# Fitting a minibinder to a DUF4440 protein

A surface rich in alanine and glycine poses a chemical problem: it offers few large side chains to grip, so a binder must rely on close fit and well-placed hydrogen bonds. The target, a DUF4440 domain-containing protein from Burkholderiales, presents such a site, made of an alanine-rich helix, a glycine- and proline-rich loop, and a strand ending in a polar turn.

Target sequence: MKDPRALKATQALMTSADETEASFYDAMRHGDVDRVMACWAEDEEIACVSPGGPRTVGTVAVRAAFAATLVAGPVHITIEHVRRMETAVCAVHHVTEKVQAMTSEGLQTAFVIATNVYLRTPQGWRMVAHHASAGMPQDLPDISEPHSTLH

Starting 90-residue binder: RRRRRSRRRRRRRRRRRLRRRARKTVRLMREAGYSDEQIKLFQKIAEAALNSKSAAEFKAEVRRLLRESGLNLSRAIFYAIIYFEKLFDQ

Backbone model:
């Protein structure tokens, strides 16, 4: 049996799509695959597409995709320019992910656009889809121009 | 003399750790449904990390491999490249 206090705290943090989203990106920043998956619904039809990756479907494949990404450790992702369409039971967030990495040439920044979909469940708000793509080409979208990622 | 042994021991542990992480990444990429072409690209990049003598050599080889492949850069491969590059900072 897990620590009841930790379980209760997780449920409290997922009382809105925004809280679930904050928890998801925080888990990514900590490289914590278990916490990432705690933000997701457990369902055969959840789906995740990361930049350059396949569409993964179902809890097992989605977990494998995040685990593959996080093998190298935490990823520094923050979100910006959140645009929301929400109902009582469904939230769609269009976000820009600001991805930062320390390389041999110093701190590098790249931008990824994503659409995240959340449903309200009896256990709280849970992610059911994450669809992300890099700007094209990823070498130089200026962060001051979010519209530069439009087709 | 003792510093040389310690340095050699650290290098061997780092190379074993890199190989283990590369194998784990390949397994997870397969479980996630990545294409054989993407997995092969990752494996070539991991080999470049094992064989390169400097970060500059590694980066040049990665650029060549990415260009040759024509593949979109996946998030998993992107972070793997960053991790491998950091190994040369030690």
């Amino acid at each position: 049996m897990k620590d009841p206090r930790a379980l209760k705290a997780t449920q409290a943090l997922m009382t809105s799509a925004d809280e679930t989203e904050a928890s998801f990106y925080d888990a990514m920043r900590h490289g914590d695959v278990d916490r990432v998956m705690a933000c997701w619904a457990e369902d055969e039809e959840i789906a995740c597409v990361s930049p350059g990756g396949p569409r993964t479907v179902g809890t097992v494949a989605v977990r494998a995709a995040f685990a593959a990404t996080l093998v190298a450790g935490p990823v520094h992702i923050t979100i910006e320019h959140v645009r929301r369409m929400e109902t009582a039971v469904c939230a769609v967030h269009h976000v820009t992910e600001k991805v930062q990495a320390m390389t041999s040439e110093g701190l590098q920044t790249a931008f990824v656009i994503a659409t995240n979909v959340y449903l309200r469940t009896p256990q709280g708000w849970r992610m059911v889809a994450h669809h992300a793509s890099a700007g094209m080409p990823q070498d130089l979208p200026d962060i001051s121009e979010p519209h530069s990622t439009l087709h | 003399r003792r510093r040389r042994r310690s340095r050699r021991r650290r290098r061997r542990r780092r190379r074993r750790r890199l190989r283990r992480r590369a194998r784990k990444t390949v397994r997870l990429m397969r479980e996630a449904g990545y294409s054989d072409e993407q997995i092969k690209l990752f494996q070539k990049i991991a080999e470049a990390a094992l064989n390169s003598k400097s970060a500059a050599e590694f980066k040049a080889e990665v650029r060549r491999l990415l260009r040759e492949s024509g593949l979109n850069l996946s998030r998993a491969i992107f972070y793997a490249i960053i991790y491998f590059e950091k190994l040369f900072d030690q």

None of these binders has been made or tested; all structures and binding effects are predictions. Each mutant is compared with the parent sequence, the best design up to that point. Residues belong to the binder unless labelled as the target's.

## Facing the target's helix and glycine loop

M29E/E31W alters helix 1, where Met29 grazes target Ala68 and Glu31 grazes target Ala61 and Ala64. It leaves a much weaker predicted binder, with no reliable docked structure. A new charge or a bulky indole may sit poorly against these small nonpolar residues.

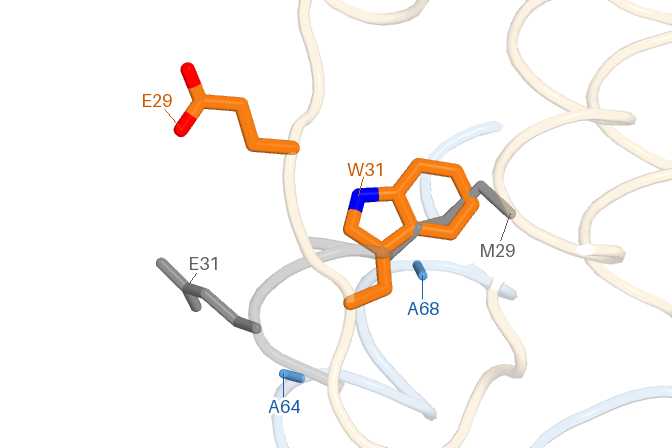
M29E/E31W laid onto the parent's pose near target Ala64 and Ala68, with old side chains gray, new ones orange and target residues blue. These views use one predicted model apiece and draw its polar contacts as dashes; some don't hold up in repeat predictions, and the text doesn't count them.

In R63D/N72P/R75L, Arg63 has no steady contact and Asn72 brushes target Gly52. Arg75 lies against target Pro51 and Thr69 and forms a salt bridge with target Glu97. Predicted binding improves, and this becomes the parent sequence. Pro72 packs on target Gly52, while Leu75 meets target Ser50 and Pro51, keeping the backbone hydrogen bond to the latter. Asp63 stays clear. Loop stiffening and nonpolar packing may outweigh the lost salt bridge, though no change is isolated.

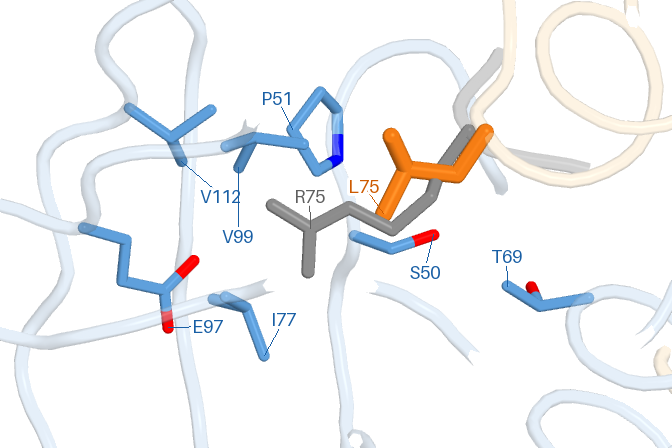
R75L among target Ser50, Pro51, Thr69 and Glu97.

## The polar turn and the contacts beyond it

K59L/L73D/E85I replaces Lys59 and Glu85, both hydrogen-bonded to target Ser104, and Leu73, which skims target Pro51 and Gly52. Lys59 also pairs with target Glu105. The mutant is predicted to be strongly affinity-lowering and has no dependable pose. Leucine and isoleucine side chains cannot supply those polar bonds, a plausible cause.

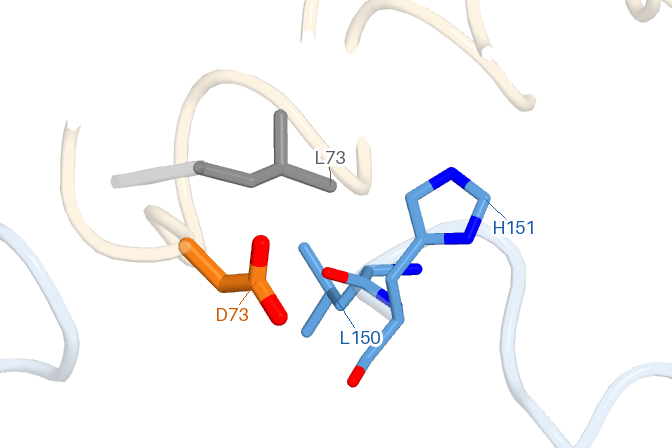
L73D near target Leu150 and His151.

A32Q/A80S/E85D changes Ala32, which rests on target Ala64 and Ala65, Ala80, which grazes target Ala72, and Glu85 at target Ser104. For modelled binding it is very harmful, and the docking becomes uncertain. Glutamine may not fit where a methyl group did, and aspartate may fall short of the serine.

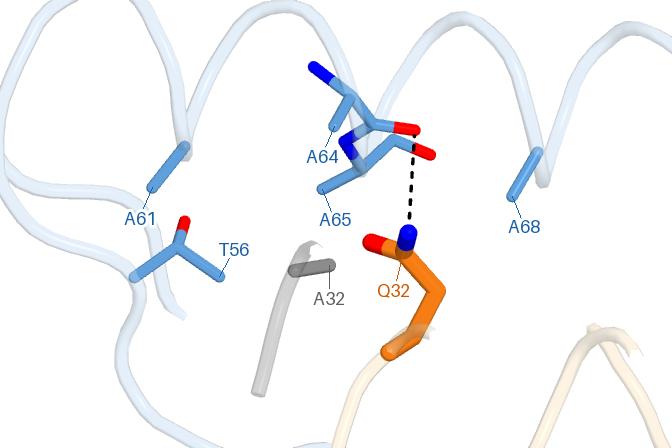
A32Q facing target Ala61, Ala64, Ala65 and Ala68.

F78M/Y79L/I82Y reworks helix 4. Phe78 covers target Ala101, Tyr79 covers target Thr69 and Val75, and Ile82 lightly touches target residues 101–103. Computed affinity turns out lower. Tyr82 packs on target Ala101 and Met102, but Met78 only grazes target Val99, Leu79 keeps just target Val75, and Leu28, Pro72 and Leu75 each lose a contact. The added ring apparently fails to repay these losses.

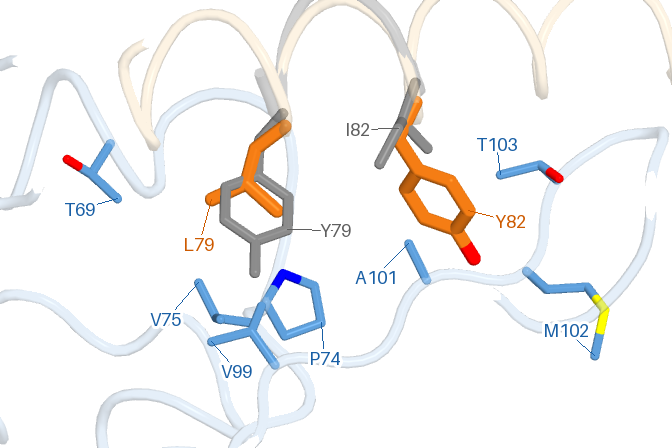
Y79L/I82Y with target Thr69, Val75, Ala101 and Met102.

A32I/Q38L/E85Q alters Ala32 against the target's helix, Glu85 at target Ser104, and Gln38, which hydrogen-bonds to the backbone of target Gly52. The predicted effect is highly unfavorable, and no convincing complex forms. Leucine cannot replace the glutamine's bond, and branched isoleucine may crowd the helix.

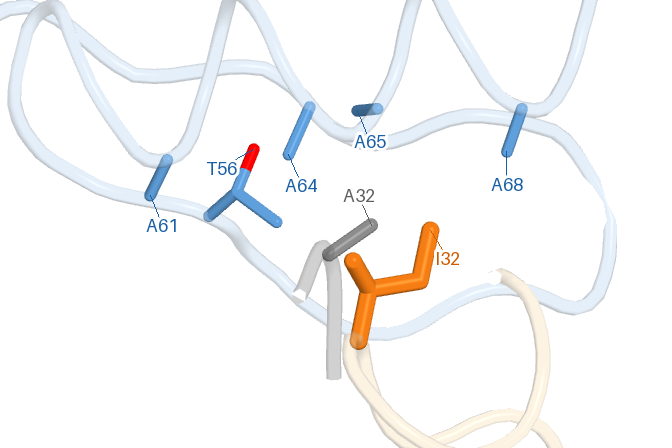
A32I opposite target Ala64 and Ala65.

Y34S/K59L/E85D replaces Tyr34, which lies over target Gly53 and Pro54, along with both partners of target Ser104. It leaves a binder expected to be far weaker, without a settled pose. Losing a ring-on-proline contact while disturbing the polar turn probably loosens two separate anchors.

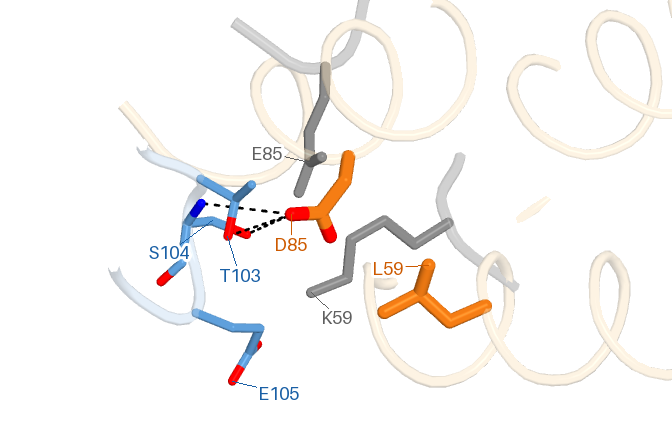
K59L/E85D beside target Thr103, Ser104 and Glu105.

In E31Y/G33V/K59L, Glu31 packs on target Val60 and Ala64 in the current parent, Gly33 brushes target Pro54, and Lys59 holds target Ser104 and Glu105. Modelled binding worsens sharply. All three new side chains only skim the target, and packing elsewhere is reshuffled. Since Glu85 is retained, the lysine's lost bonds are a suspect in their own right, although valine may also strain a loop built around glycine.

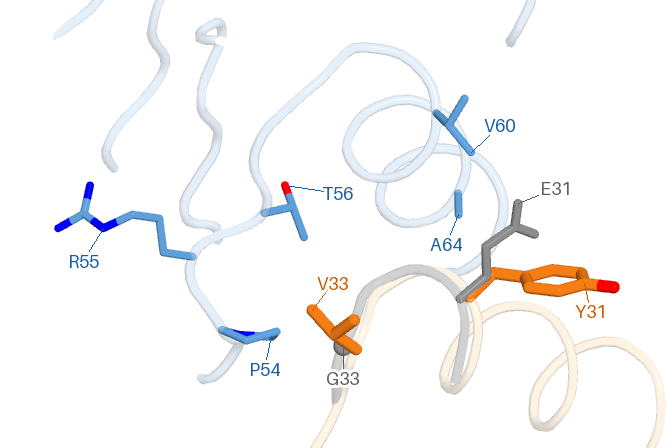
E31Y/G33V near target Pro54, Thr56, Val60 and Ala64.

## The binder's loops and neighboring helices

P72L/L73F changes Pro72, packed on target Gly52, and Leu73, which grazes target Pro51 and Gly52. It is predicted to be severely affinity-lowering, with no trustworthy placement. Removing proline's constraint beside a bulkier neighbor may distort the entry to helix 4.

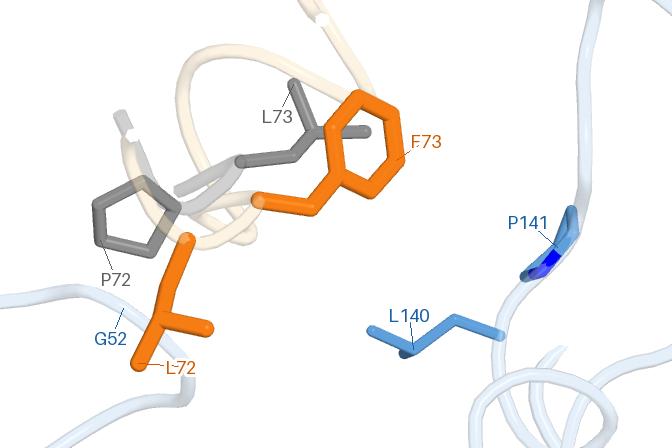
P72L/L73F with target Gly52, Leu140 and Pro141.

P72N/A76S restores the original asparagine opposite target Gly52 and replaces Ala76, which touches target Ala68. For predicted binding it is very damaging, and the pose is unresolved. The starting design docks with Asn72, so suspicion also falls on burying a hydroxyl against the target's methyl group.

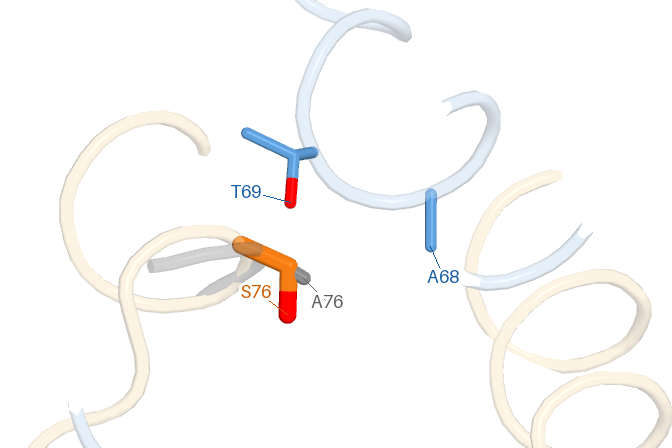
A76S beside target Ala68 and Thr69.

P72L/Y79W/I82R alters Pro72 on target Gly52, Tyr79 on target Thr69 and Val75, and Ile82 beside the target's strand. Computed affinity turns out much lower. Trp79 reaches target Val75, Val99 and Ala101 but leaves target Thr69. Leu72 makes only a glancing contact, Arg82 holds nothing steadily, and Glu85 loses its bond to target Ser104. A broader ring seemingly cannot offset these losses.

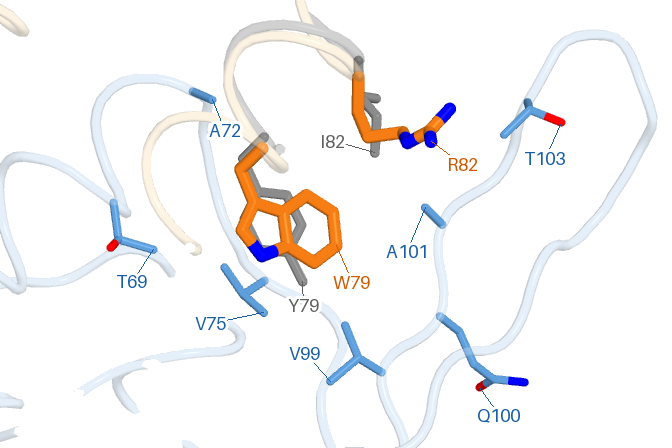
Y79W/I82R around target Thr69, Val75, Val99 and Ala101.

L28M/Y34F/K86R makes conservative changes to Leu28, on target Ala64, Ala67 and Ala68, Tyr34, on target Gly53 and Pro54, and Lys86, which grazes target Met102. The predicted effect is strongly unfavorable. Met28 loses target Ala64, Phe34 and Arg86 keep the old contacts, and helix 4 gains slightly more packing than it loses. The contacts do not explain so large a drop.

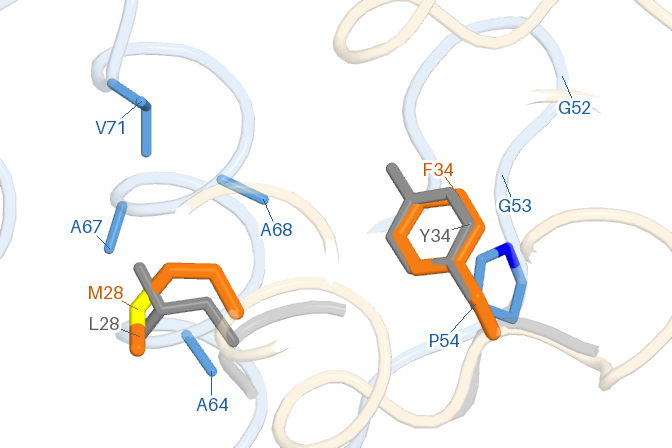
L28M/Y34F with target Gly53, Pro54, Ala64, Ala67 and Ala68.

K24M/A32E/K59F replaces Lys24 on target Val71, Ala32 on target Ala64 and Ala65, and Lys59 at the polar turn. It leaves a far weaker binder in the model, with no credible docking. Glutamate likely fits the alanine patch badly, and phenylalanine cannot form the salt bridge.

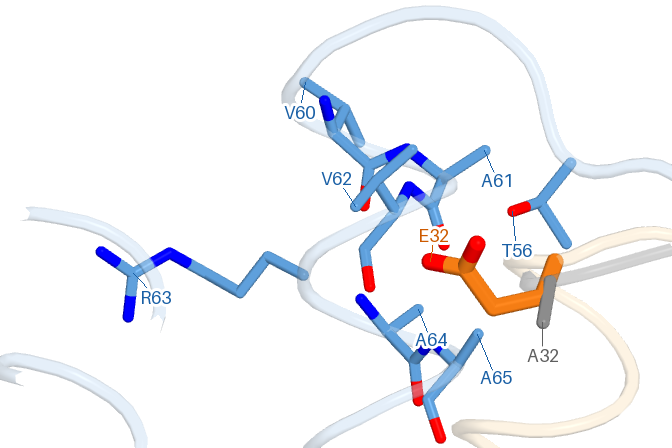
A32E laid onto the parent's pose near target Ala61, Ala64 and Ala65.

## The rim and the face of helix 4

In R21K/A55L/Q90D, Arg21 packs on target Val71 and hydrogen-bonds to its backbone, while Ala55 and Gln90 have no steady contacts. Predicted binding improves, making this the parent sequence. Lys21 preserves both interactions, Leu55 brushes target Ser104, and Asp90 remains free. Glu85 gains a bond to the backbone of target Ser104, while Leu75 and Ile82 pick up target Thr69 and Thr103, respectively. The benefit may come indirectly, from better seating of helix 4.

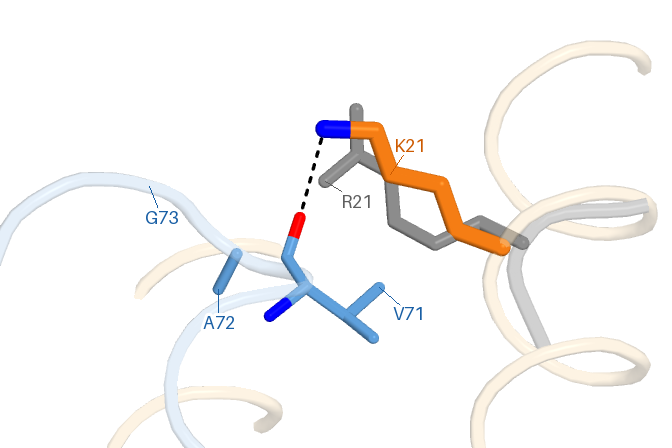
R21K beside target Val71, Ala72 and Gly73.

K59R/L75Y changes Lys59, bonded to target Ser104 and Glu105, and Leu75, nestled against target Ser50, Pro51 and Thr69. It is predicted to be affinity-lowering. Arg59 keeps the salt bridge, but both it and Glu85 lose their hydrogen bonds to target Ser104. Tyr75 trades target Ser50 for target Val112. Preserving charge alone appears insufficient, though the larger ring could also be responsible.

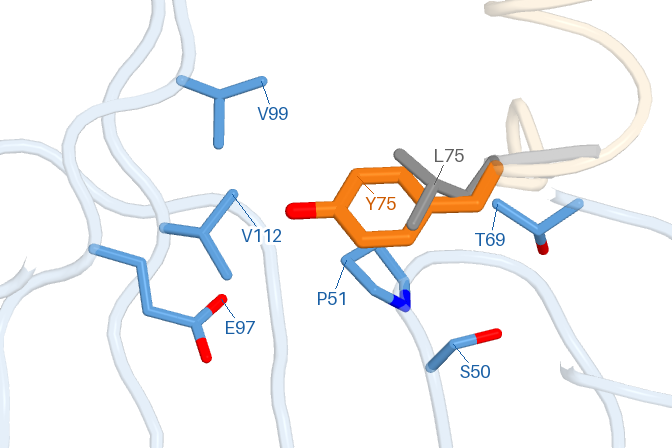
L75Y among target Ser50, Pro51, Thr69 and Val112.

A76L/Y79N replaces Ala76 on target Ala68 and Tyr79 on target Thr69 and Val75. For modelled binding it is beneficial, and it becomes the parent sequence. Leu76 spans target Ala68 and Thr69, while Asn79 hydrogen-bonds to the backbone of target Thr69 and Gly73. Glu31 and Ile82 gain packing, and Pro72 loses its hold on target Gly52. The changes may cooperate, with leucine filling space as the small amide satisfies exposed backbone at the end of the target's helix.

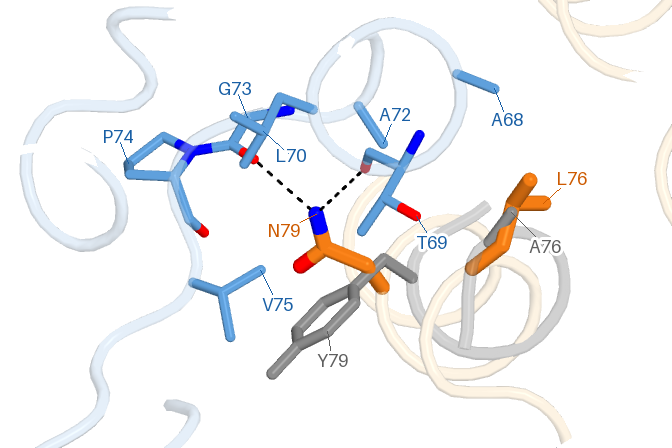
A76L/Y79N against target Ala68, Thr69, Gly73 and Val75.

L28F/L73S/A80Y alters Leu28 on target Ala64, Ala67 and Ala68, Leu73 skimming the target's glycine loop, and Ala80 grazing target Ala72. Computed affinity turns out far lower, and the binder shifts. Phe28 trades target Ala67 for target Ala65, and Ser73 still only skims. Tyr80 takes up target Val71, while Lys21 loses its hydrogen bond there and Lys24 its packing. The two rings probably push helix 1 out of place.

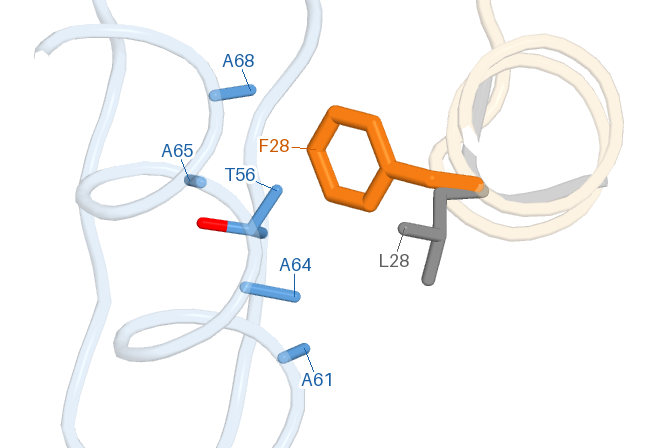
L28F, with the old binder laid onto the new pose, near target Ala64, Ala65 and Ala68.

## What this target wants

The best design carries R21K/A55L/R63D/N72P/R75L/A76L/Y79N/Q90D. It is predicted to bind far better than the starting binder, with a confidently modelled interface.

Its sequence: RRRRRSRRRRRRRRRRRLRRKARKTVRLMREAGYSDEQIKLFQKIAEAALNSKSLAEFKAEVDRLLRESGLPLSLLIFNAIIYFEKLFDD

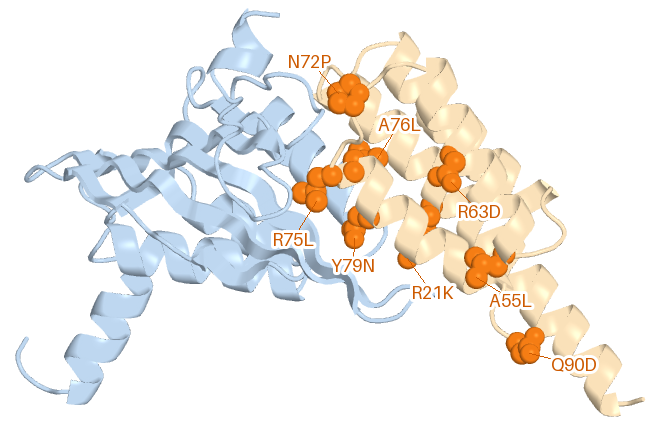
The whole complex, with the target pale blue, the binder pale orange and side chains that differ from the start as orange spheres.

Because the changes came in groups, preferences at single positions remain inferences. Against the target's helix, the predictions favor close aliphatic packing from Leu28, Ala32 and Leu76, with Lys21 and Lys24 on target Val71 and the small amide of Asn79 bonding to backbone. At the glycine loop, they favor Tyr34's ring, Gln38's hydrogen bond and Leu75, with Pro72 in the preceding loop. Nonpolar Phe78 and Ile82 cover the target's strand.

At target Ser104 and Glu105, the predictions favor keeping Lys59 and Glu85, with Leu55 packed alongside. Every mutant replacing either charged residue fares worse, as does every one enlarging Ala32. They also argue against new aromatic bulk along the target's helix and against sacrificing hydrogen bonds for extra nonpolar surface.